# Shaping a minibinder against a DUF3243 family protein

A tryptophan sits on one helix of the target, a DUF3243 family protein from *Pontibacillus yanchengensis*, offering a broad aromatic surface in a site otherwise rich in leucines and charged side chains. Facing it is a helical minibinder of 86 residues. Every structure and outcome here comes from computer prediction, with no experimental check.

Target sequence: MGEHIKTVQHLLSKWNSDEGATDEELRSLENALLKTKEEVSETLAMRAENPTEWGISDEEIRDKVNEYMSYNGVYLPEPRIQQIVTYLARFRNDEEKLEQELKIEMSD

Starting binder: SRRERVMRRVQRIFVLLVSLLIRIVELVEQGGISLEEAEEAFLEIAESAKNQLMRSITRHEPPETVRFFRRVLDEVEEILRAYRAR

A model of the two together, with the target as the first chain:
Amino acid sequence: MGEHIKTVQHLLSKWNSDEGATDEELRSLENALLKTKEEVSETLAMRAENPTEWGISDEEIRDKVNEYMSYNGVYLPEPRIQQIVTYLARFRNDEEKLEQELKIEMSD
Amino acid sequence: SRRERVMRRVQRIFVLLVSLLIRIVELVEQGGISLEEAEEAFLEIAESAKNQLMRSITRHEPPETVRFFRRVLDEVEEILRAYRAR
Repeated sequence: MGEHIKTVQHLLSKWNSDEGATDEELRSLENALLKTKEEVSETLAMRAENPTEWGISDEEIRDKVNEYMSYNGVYLPEPRIQQIVTYLARFRNDEEKLEQELKIEMSD
Repeated sequence: SRRERVMRRVQRIFVLLVSLLIRIVELVEQGGISLEEAEEAFLEIAESAKNQLMRSITRHEPPETVRFFRRVLDEVEEILRAYRAR
């Protein structure tokens, strides 16, 4: 997510201000929006082709579980740890939700 | 007229903004950008739609133009509400 989204934000902010936006600036905004949409669509397509390479890996999820156990002095047997990691993997693309669910699972 | 052509461009810009907003939500759901970045974009788009709605009323634009901007604002707010409920 790069330079084109920043152009969109700048021109939207200017358009919303008392300055307003010229016809040329509105054309630039439209072009920047098209470029940003292309970039986002390309990113989404890459993630669809390689779903396991994007988002938090099972190993990273396991590291989060281990950190929670260490910080809180909790011991869980390996089969239970694996169950939790498998469950949390459903949220690998939503780190905030994953952290919420981790806290819930570890509080049982 | 030139005013009509500019208004058509403005309407096209908002169609693109709503489309982009939907794609940004997909990226947040996949962990591609932060929640804060997405929310800032929502607020700026909603503010722009609100300003254009108020301008269309103040300038006595045709009812279909006023309805267009009201629909855009409603859709942005609906997307934001659904996003925050997750």

The binder's first helix runs along the target's L26, L33, V40 and L44, while its second passes the target's W15 and N16. Each design mutates the incumbent, the best binder so far, and is compared with it. Mutations always refer to the binder.

## I13T/R23L/E47K

Binder I13 nestles among target L26, L29, E30 and L33, R23 lies against target V40 and L44, and E47 grazes target N16. With all three mutated, predicted binding is much weaker.

T13 keeps only target L29, whereas L23 adds target K37 and K47 settles against target N16. A small, polar threonine probably underfills the hydrophobic patch, although its effect is not isolated.

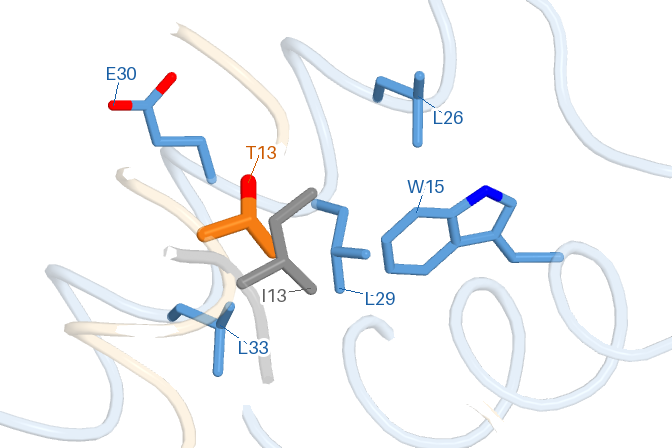
I13T with target W15, L26, L29, E30 and L33; close-ups show the old side chain in gray, the new in orange and the target in blue. These views use one predicted model apiece and draw its polar contacts as dashes; the description keeps to bonds found in a majority of the models.

## L20G/L27H/Q30I

Binder L20 rests on target T36, L27 covers target V40, T43 and L44, and Q30 makes a backbone hydrogen bond with target R47. This design underperforms badly in silico.

No reliable binding arrangement emerges. Losing two leucines plausibly strips away hydrophobic contact, and glycine may also loosen the helix.

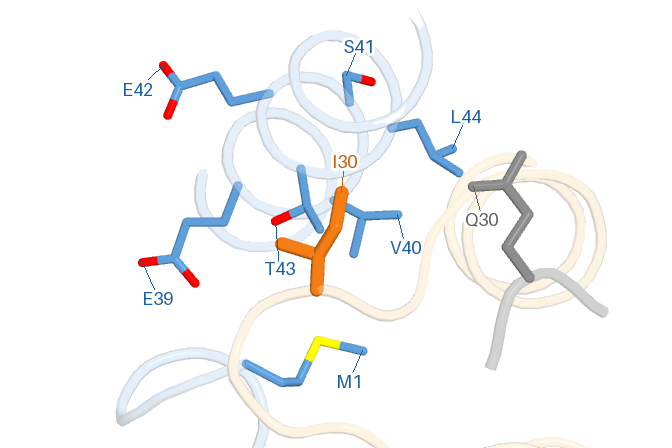
Q30I, laid onto the earlier design's pose, with target M1 and E39 through L44.

## L16F

Binder L16 leans on target L33 and L34. Phenylalanine in its place is predicted to be severely damaging.

The binder's placement becomes uncertain. Both residues are hydrophobic, so shape is the likelier problem: a flat ring may fit these leucines less well than a branched chain.

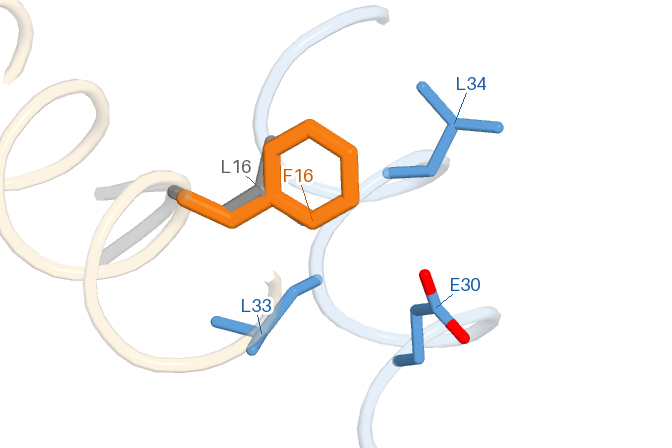
L16F with target E30, L33 and L34.

## R55M

Binder R55 donates a hydrogen bond to the backbone of target W15. The change to methionine is predicted to be tolerated, with no real gain, so the incumbent stays.

M55 makes no lasting contact. The original bond apparently contributes little, perhaps because water can replace it.

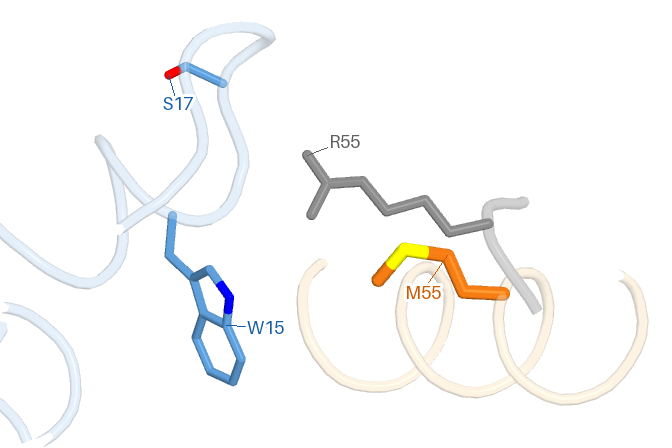
R55M with target W15 and S17.

## I45K

Binder I45, on the second helix, only brushes target L12. The lysine variant is expected to be a far weaker binder.

Its position on the target is unresolved, and such a faint original contact does not explain the loss. Lysine may bury a charge or disturb packing between the binder's own helices.

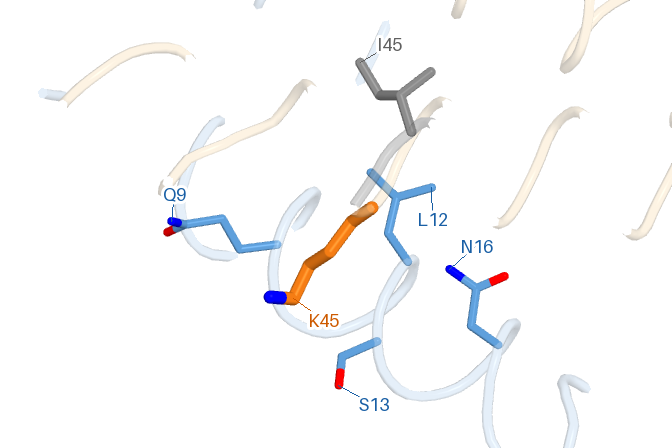
I45K with target Q9, L12, S13 and N16.

## L27R

Here binder L27, which spans target V40, T43 and L44, is mutated alone. Arginine is computed to be unfavorable.

R27 touches target M1 instead, and binder E26 loses target L44. A few contacts appear elsewhere, but the long, charged side chain seems a poor cover for this largely nonpolar patch.

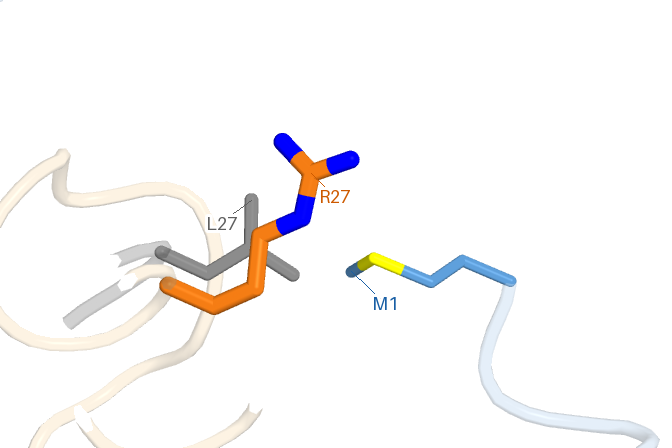
L27R with target M1, the old binder laid onto the new pose.

## V6I/L17A/I45Y

Binder V6 skims target D23 and L26, L17 sits against target L12 and L33, and I45 just reaches target L12. Predicted binding falls sharply for this combination.

The complex has no dependable geometry. Alanine could leave a cavity between the two target leucines, and tyrosine could crowd its surroundings, but these effects cannot be separated.

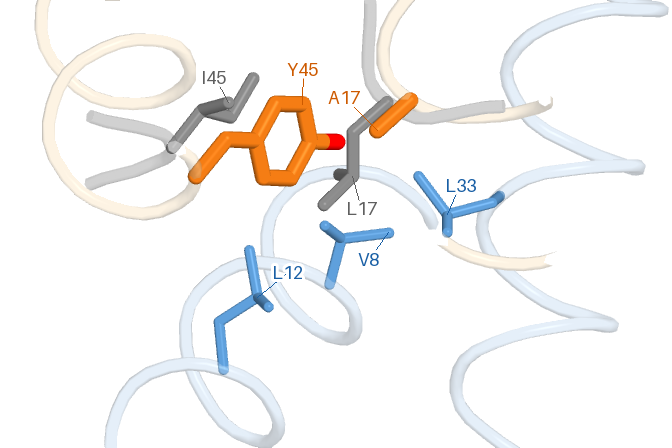
I45Y and L17A with target V8, L12 and L33.

## R2H/L16Y/E26A

Binder R2 forms a salt bridge with target D23, L16 contacts target L33 and L34, and E26 touches target L44. The mutated binder underperforms the incumbent in silico.

H2 retains only a hydrogen bond to target D23, Y16 adds target E30, and A26 still reaches target L44. The lost charge pair or the aromatic ring may be responsible. This design suffers less than L16F, so bulk at position 16 is not the whole explanation.

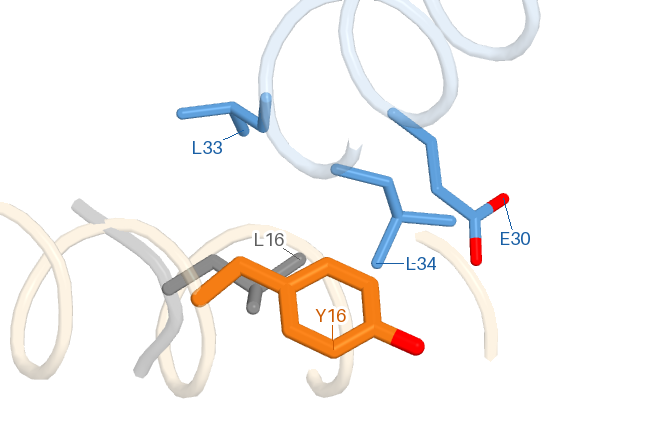
L16Y with target E30, L33 and L34.

## L20E

Binder L20 lies on target T36, between the target's L33 and V40. Glutamate here is computed to be highly unfavorable.

The prediction no longer settles on a binding mode. Burying a carboxylate means stripping away its water, a cost that nearby target K37 apparently cannot repay.

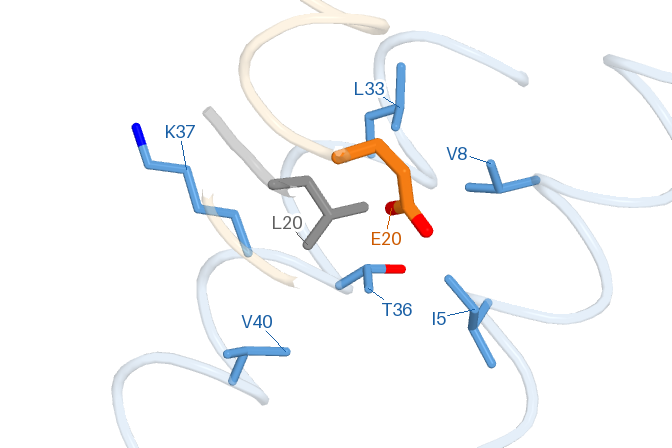
L20E, laid onto the earlier design's pose, with target I5, V8, L33, T36, K37 and V40.

## A41V

Binder A41, on the second helix, has no consistent contact with the target. Valine is predicted to be advantageous, and this design becomes the incumbent.

V41 reaches target Q9, and binder Q30 gains a backbone hydrogen bond with target R92. The extra methyl groups probably fill space that alanine leaves empty.

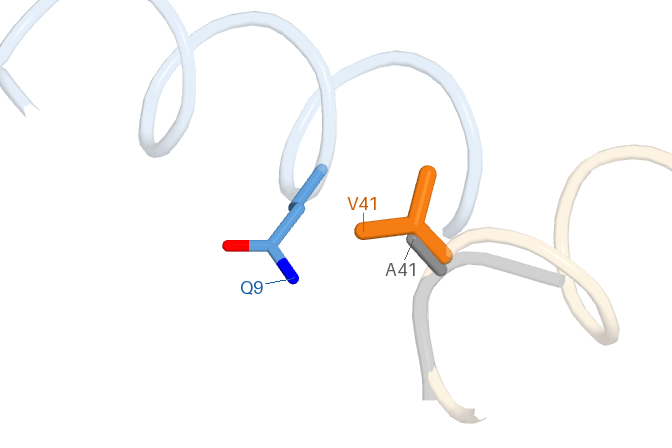
A41V with target Q9.

## I13M/G32Q/L35M

Binder I13 occupies the patch around target L29, loop residue G32 grazes target R47 and N93, and L35 lightly meets target R90. Together, these mutations make predicted binding far weaker.

No trustworthy pose is found. Flexible methionine may fit less snugly than isoleucine, or the loop may need glycine's backbone freedom.

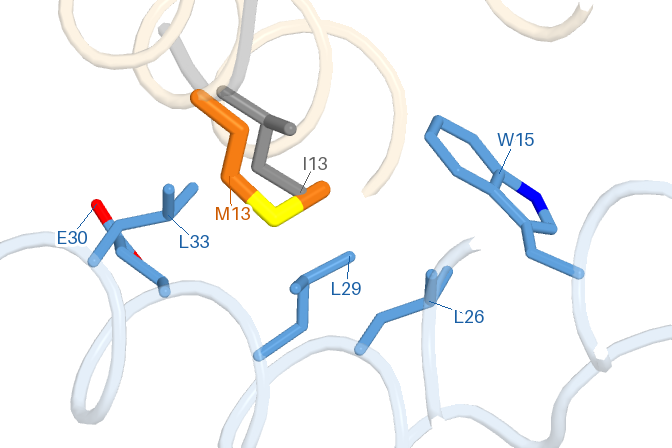
I13M with target W15, L26, L29, E30 and L33.

## S48A

In the incumbent, binder S48 makes side-chain and backbone hydrogen bonds with target N16. The alanine variant outperforms it in silico and takes over.

A48 keeps the backbone bond and now nestles against target W15, although binder Q30 loses its bond with target R92. A methyl group likely suits the tryptophan ring better than a hydroxyl, and alanine also favors helices.

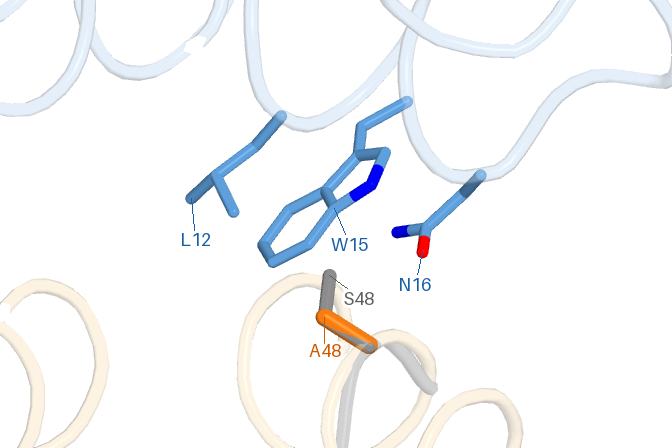
S48A with target L12, W15 and N16.

## R23S

Binder R23 stretches across target V40 and L44. Shortening it to serine leaves predicted binding essentially unchanged, and the incumbent is retained.

S23 hardly reaches either residue. Arginine's packing may be worth little, or be offset by its positive charge lying near target K37.

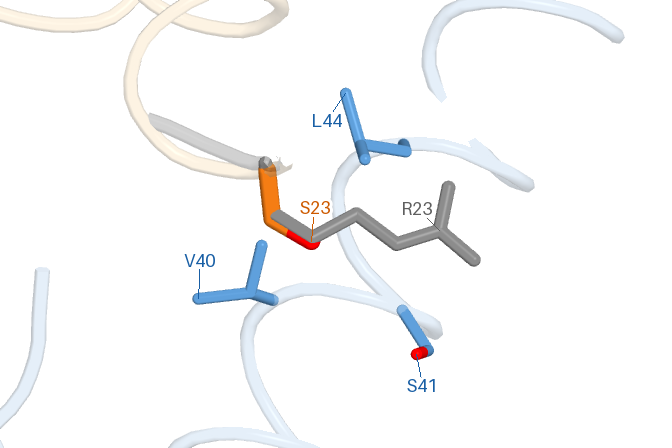
R23S with target V40, S41 and L44.

## V10I/R23E/Q52S

Binder V10 and Q52 both touch target W15, while R23 still lies over target V40 and L44. This design is expected to be a stronger binder, and all three mutations are carried forward.

I10 spans target W15 and L26, while S52 largely withdraws from the tryptophan. E23 keeps the old packing and adds a salt bridge to target K37 and a hydrogen bond to target S41. Binder S19 also bonds to that lysine. Charge pairing and fuller packing are both plausible contributors.

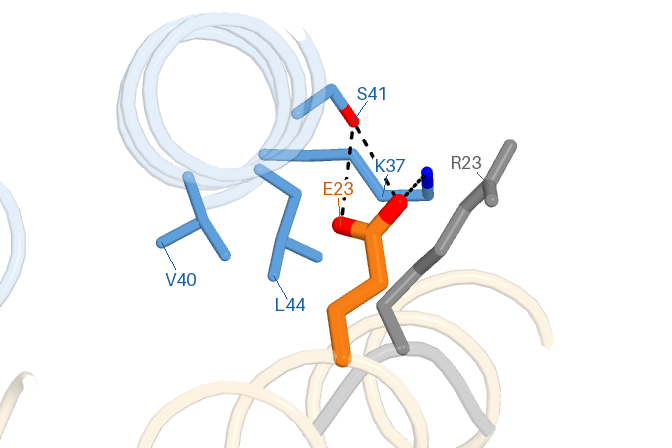
R23E with target K37, V40, S41 and L44.

## I13F/S19V/N51Y

Binder I13 contacts target L26, L29, E30 and L33, while S19 and N51 hydrogen-bond to target K37 and N16, respectively. The set is predicted to be very damaging.

V19 and Y51 touch their partners without those bonds. F13 loses target L33, and binder R12 loses its salt bridge to target E30. The ring may displace the helix, though the missing hydrogen bonds could matter as much.

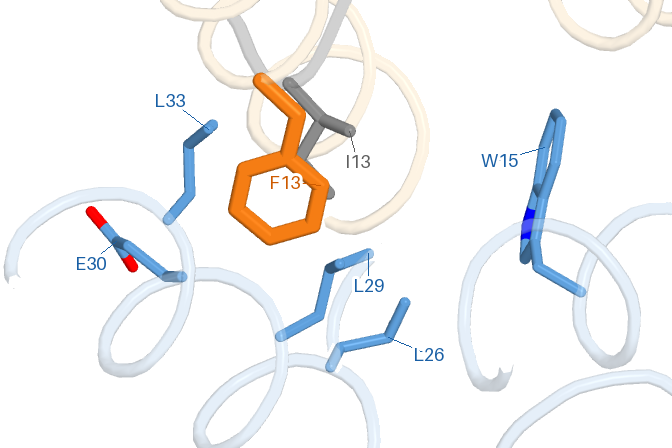
I13F with target W15, L26, L29, E30 and L33.

## S34P/E44Q/E47D

Binder S34 sits in a loop without steady target contact. E44 lies against target L12 and S13 and hydrogen-bonds to target N16, which E47 also touches. The three mutations are computed to be favorable, giving a new incumbent.

Q44 hydrogen-bonds to both the side chain and backbone of target Q9, keeping a backbone bond with target N16. Unlike glutamate, its amide can donate to a backbone carbonyl, which may explain the gain. D47 retreats from target N16, and P34, still without contact, could stiffen the loop. None is tested alone.

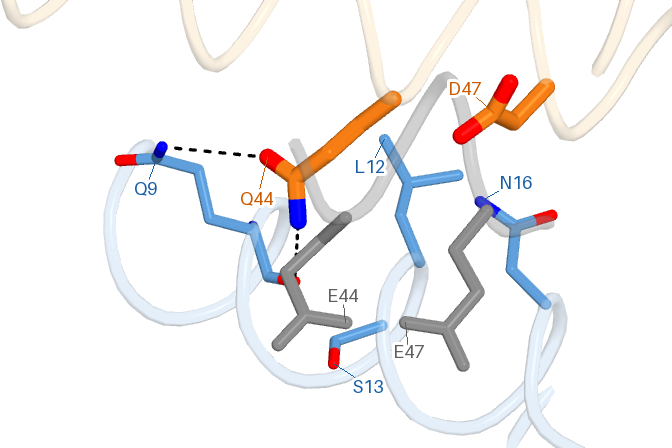
E44Q and E47D with target Q9, L12, S13 and N16.

## L20T/L27A/V41I

Binder L20 now contacts target T36 and V40, L27 covers target V40, T43 and L44, and V41 meets target I5 and Q9. In silico, this design underperforms by a wide margin.

T20 shifts to target L33, A27 retains only target L44, and I41 adds target V8. Shrinking both leucines is the likely cause, consistent with the earlier losses at these positions.

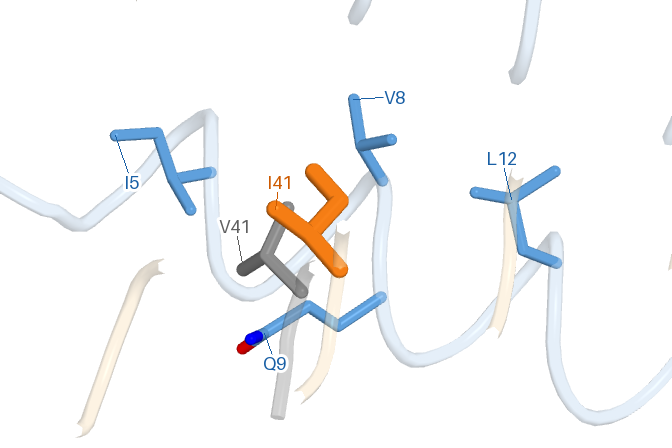
V41I with target I5, V8, Q9 and L12.

## R12A/Q30D/Q44M

Binder R12 pairs with target E30, Q30 makes backbone hydrogen bonds with target R47 and R92, and Q44 bonds to target Q9 and N16. Predicted binding is weaker after these mutations, so they are dropped.

A12 gives up the salt bridge, and M44 touches target Q9 and L12 without hydrogen bonding. D30 gains a salt bridge to target R47, apparently too little compensation.

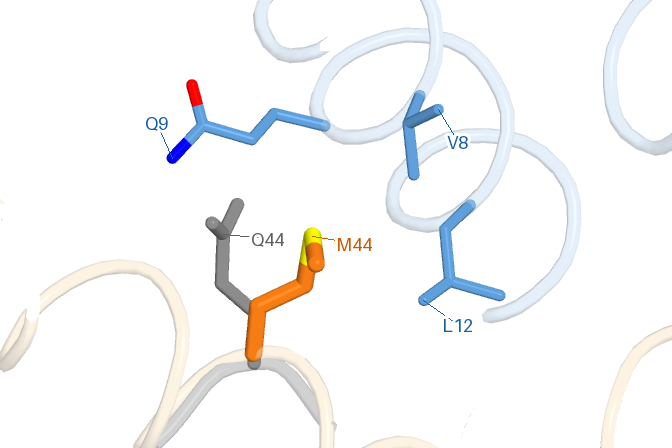
Q44M with target V8, Q9 and L12, the old binder laid onto the new pose.

## What this target wants from a binder

The best design carries V10I/R23E/S34P/A41V/E44Q/E47D/S48A/Q52S. It is expected to be a far stronger binder than the start, and its interface is modelled with confidence.

Final binder: SRRERVMRRIQRIFVLLVSLLIEIVELVEQGGIPLEEAEEVFLQIADAAKNSLMRSITRHEPPETVRFFRRVLDEVEEILRAYRAR

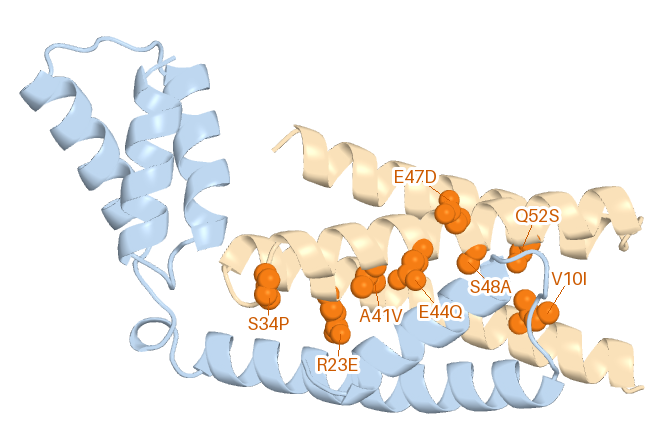
The final complex, with the target pale blue, the binder pale orange and the side chains that differ from the start as orange spheres.

The predictions favor branched hydrophobic side chains along the binder's first helix: I13, L16, L17, L20 and L27, covering the target's L12 and its helix from L26 to L44. Single mutations support positions 16, 20 and 27, while the evidence for 13 and 17 comes from combinations. On the second helix, they favor valine at 41 against target Q9, alanine at 48 against target W15, and keeping I45.

Around this core, the favored design pairs binder R2 with target D23, binder R9 and R12 with target E30, and binder E23 with target K37, while binder Q44 bonds to target Q9. The individual worth of these polar contacts is less certain, and binder R55 appears dispensable. The predictions argue against charges at binder positions 20, 27 and 45, aromatic rings at 16 and possibly 13, and shrinking the core side chains.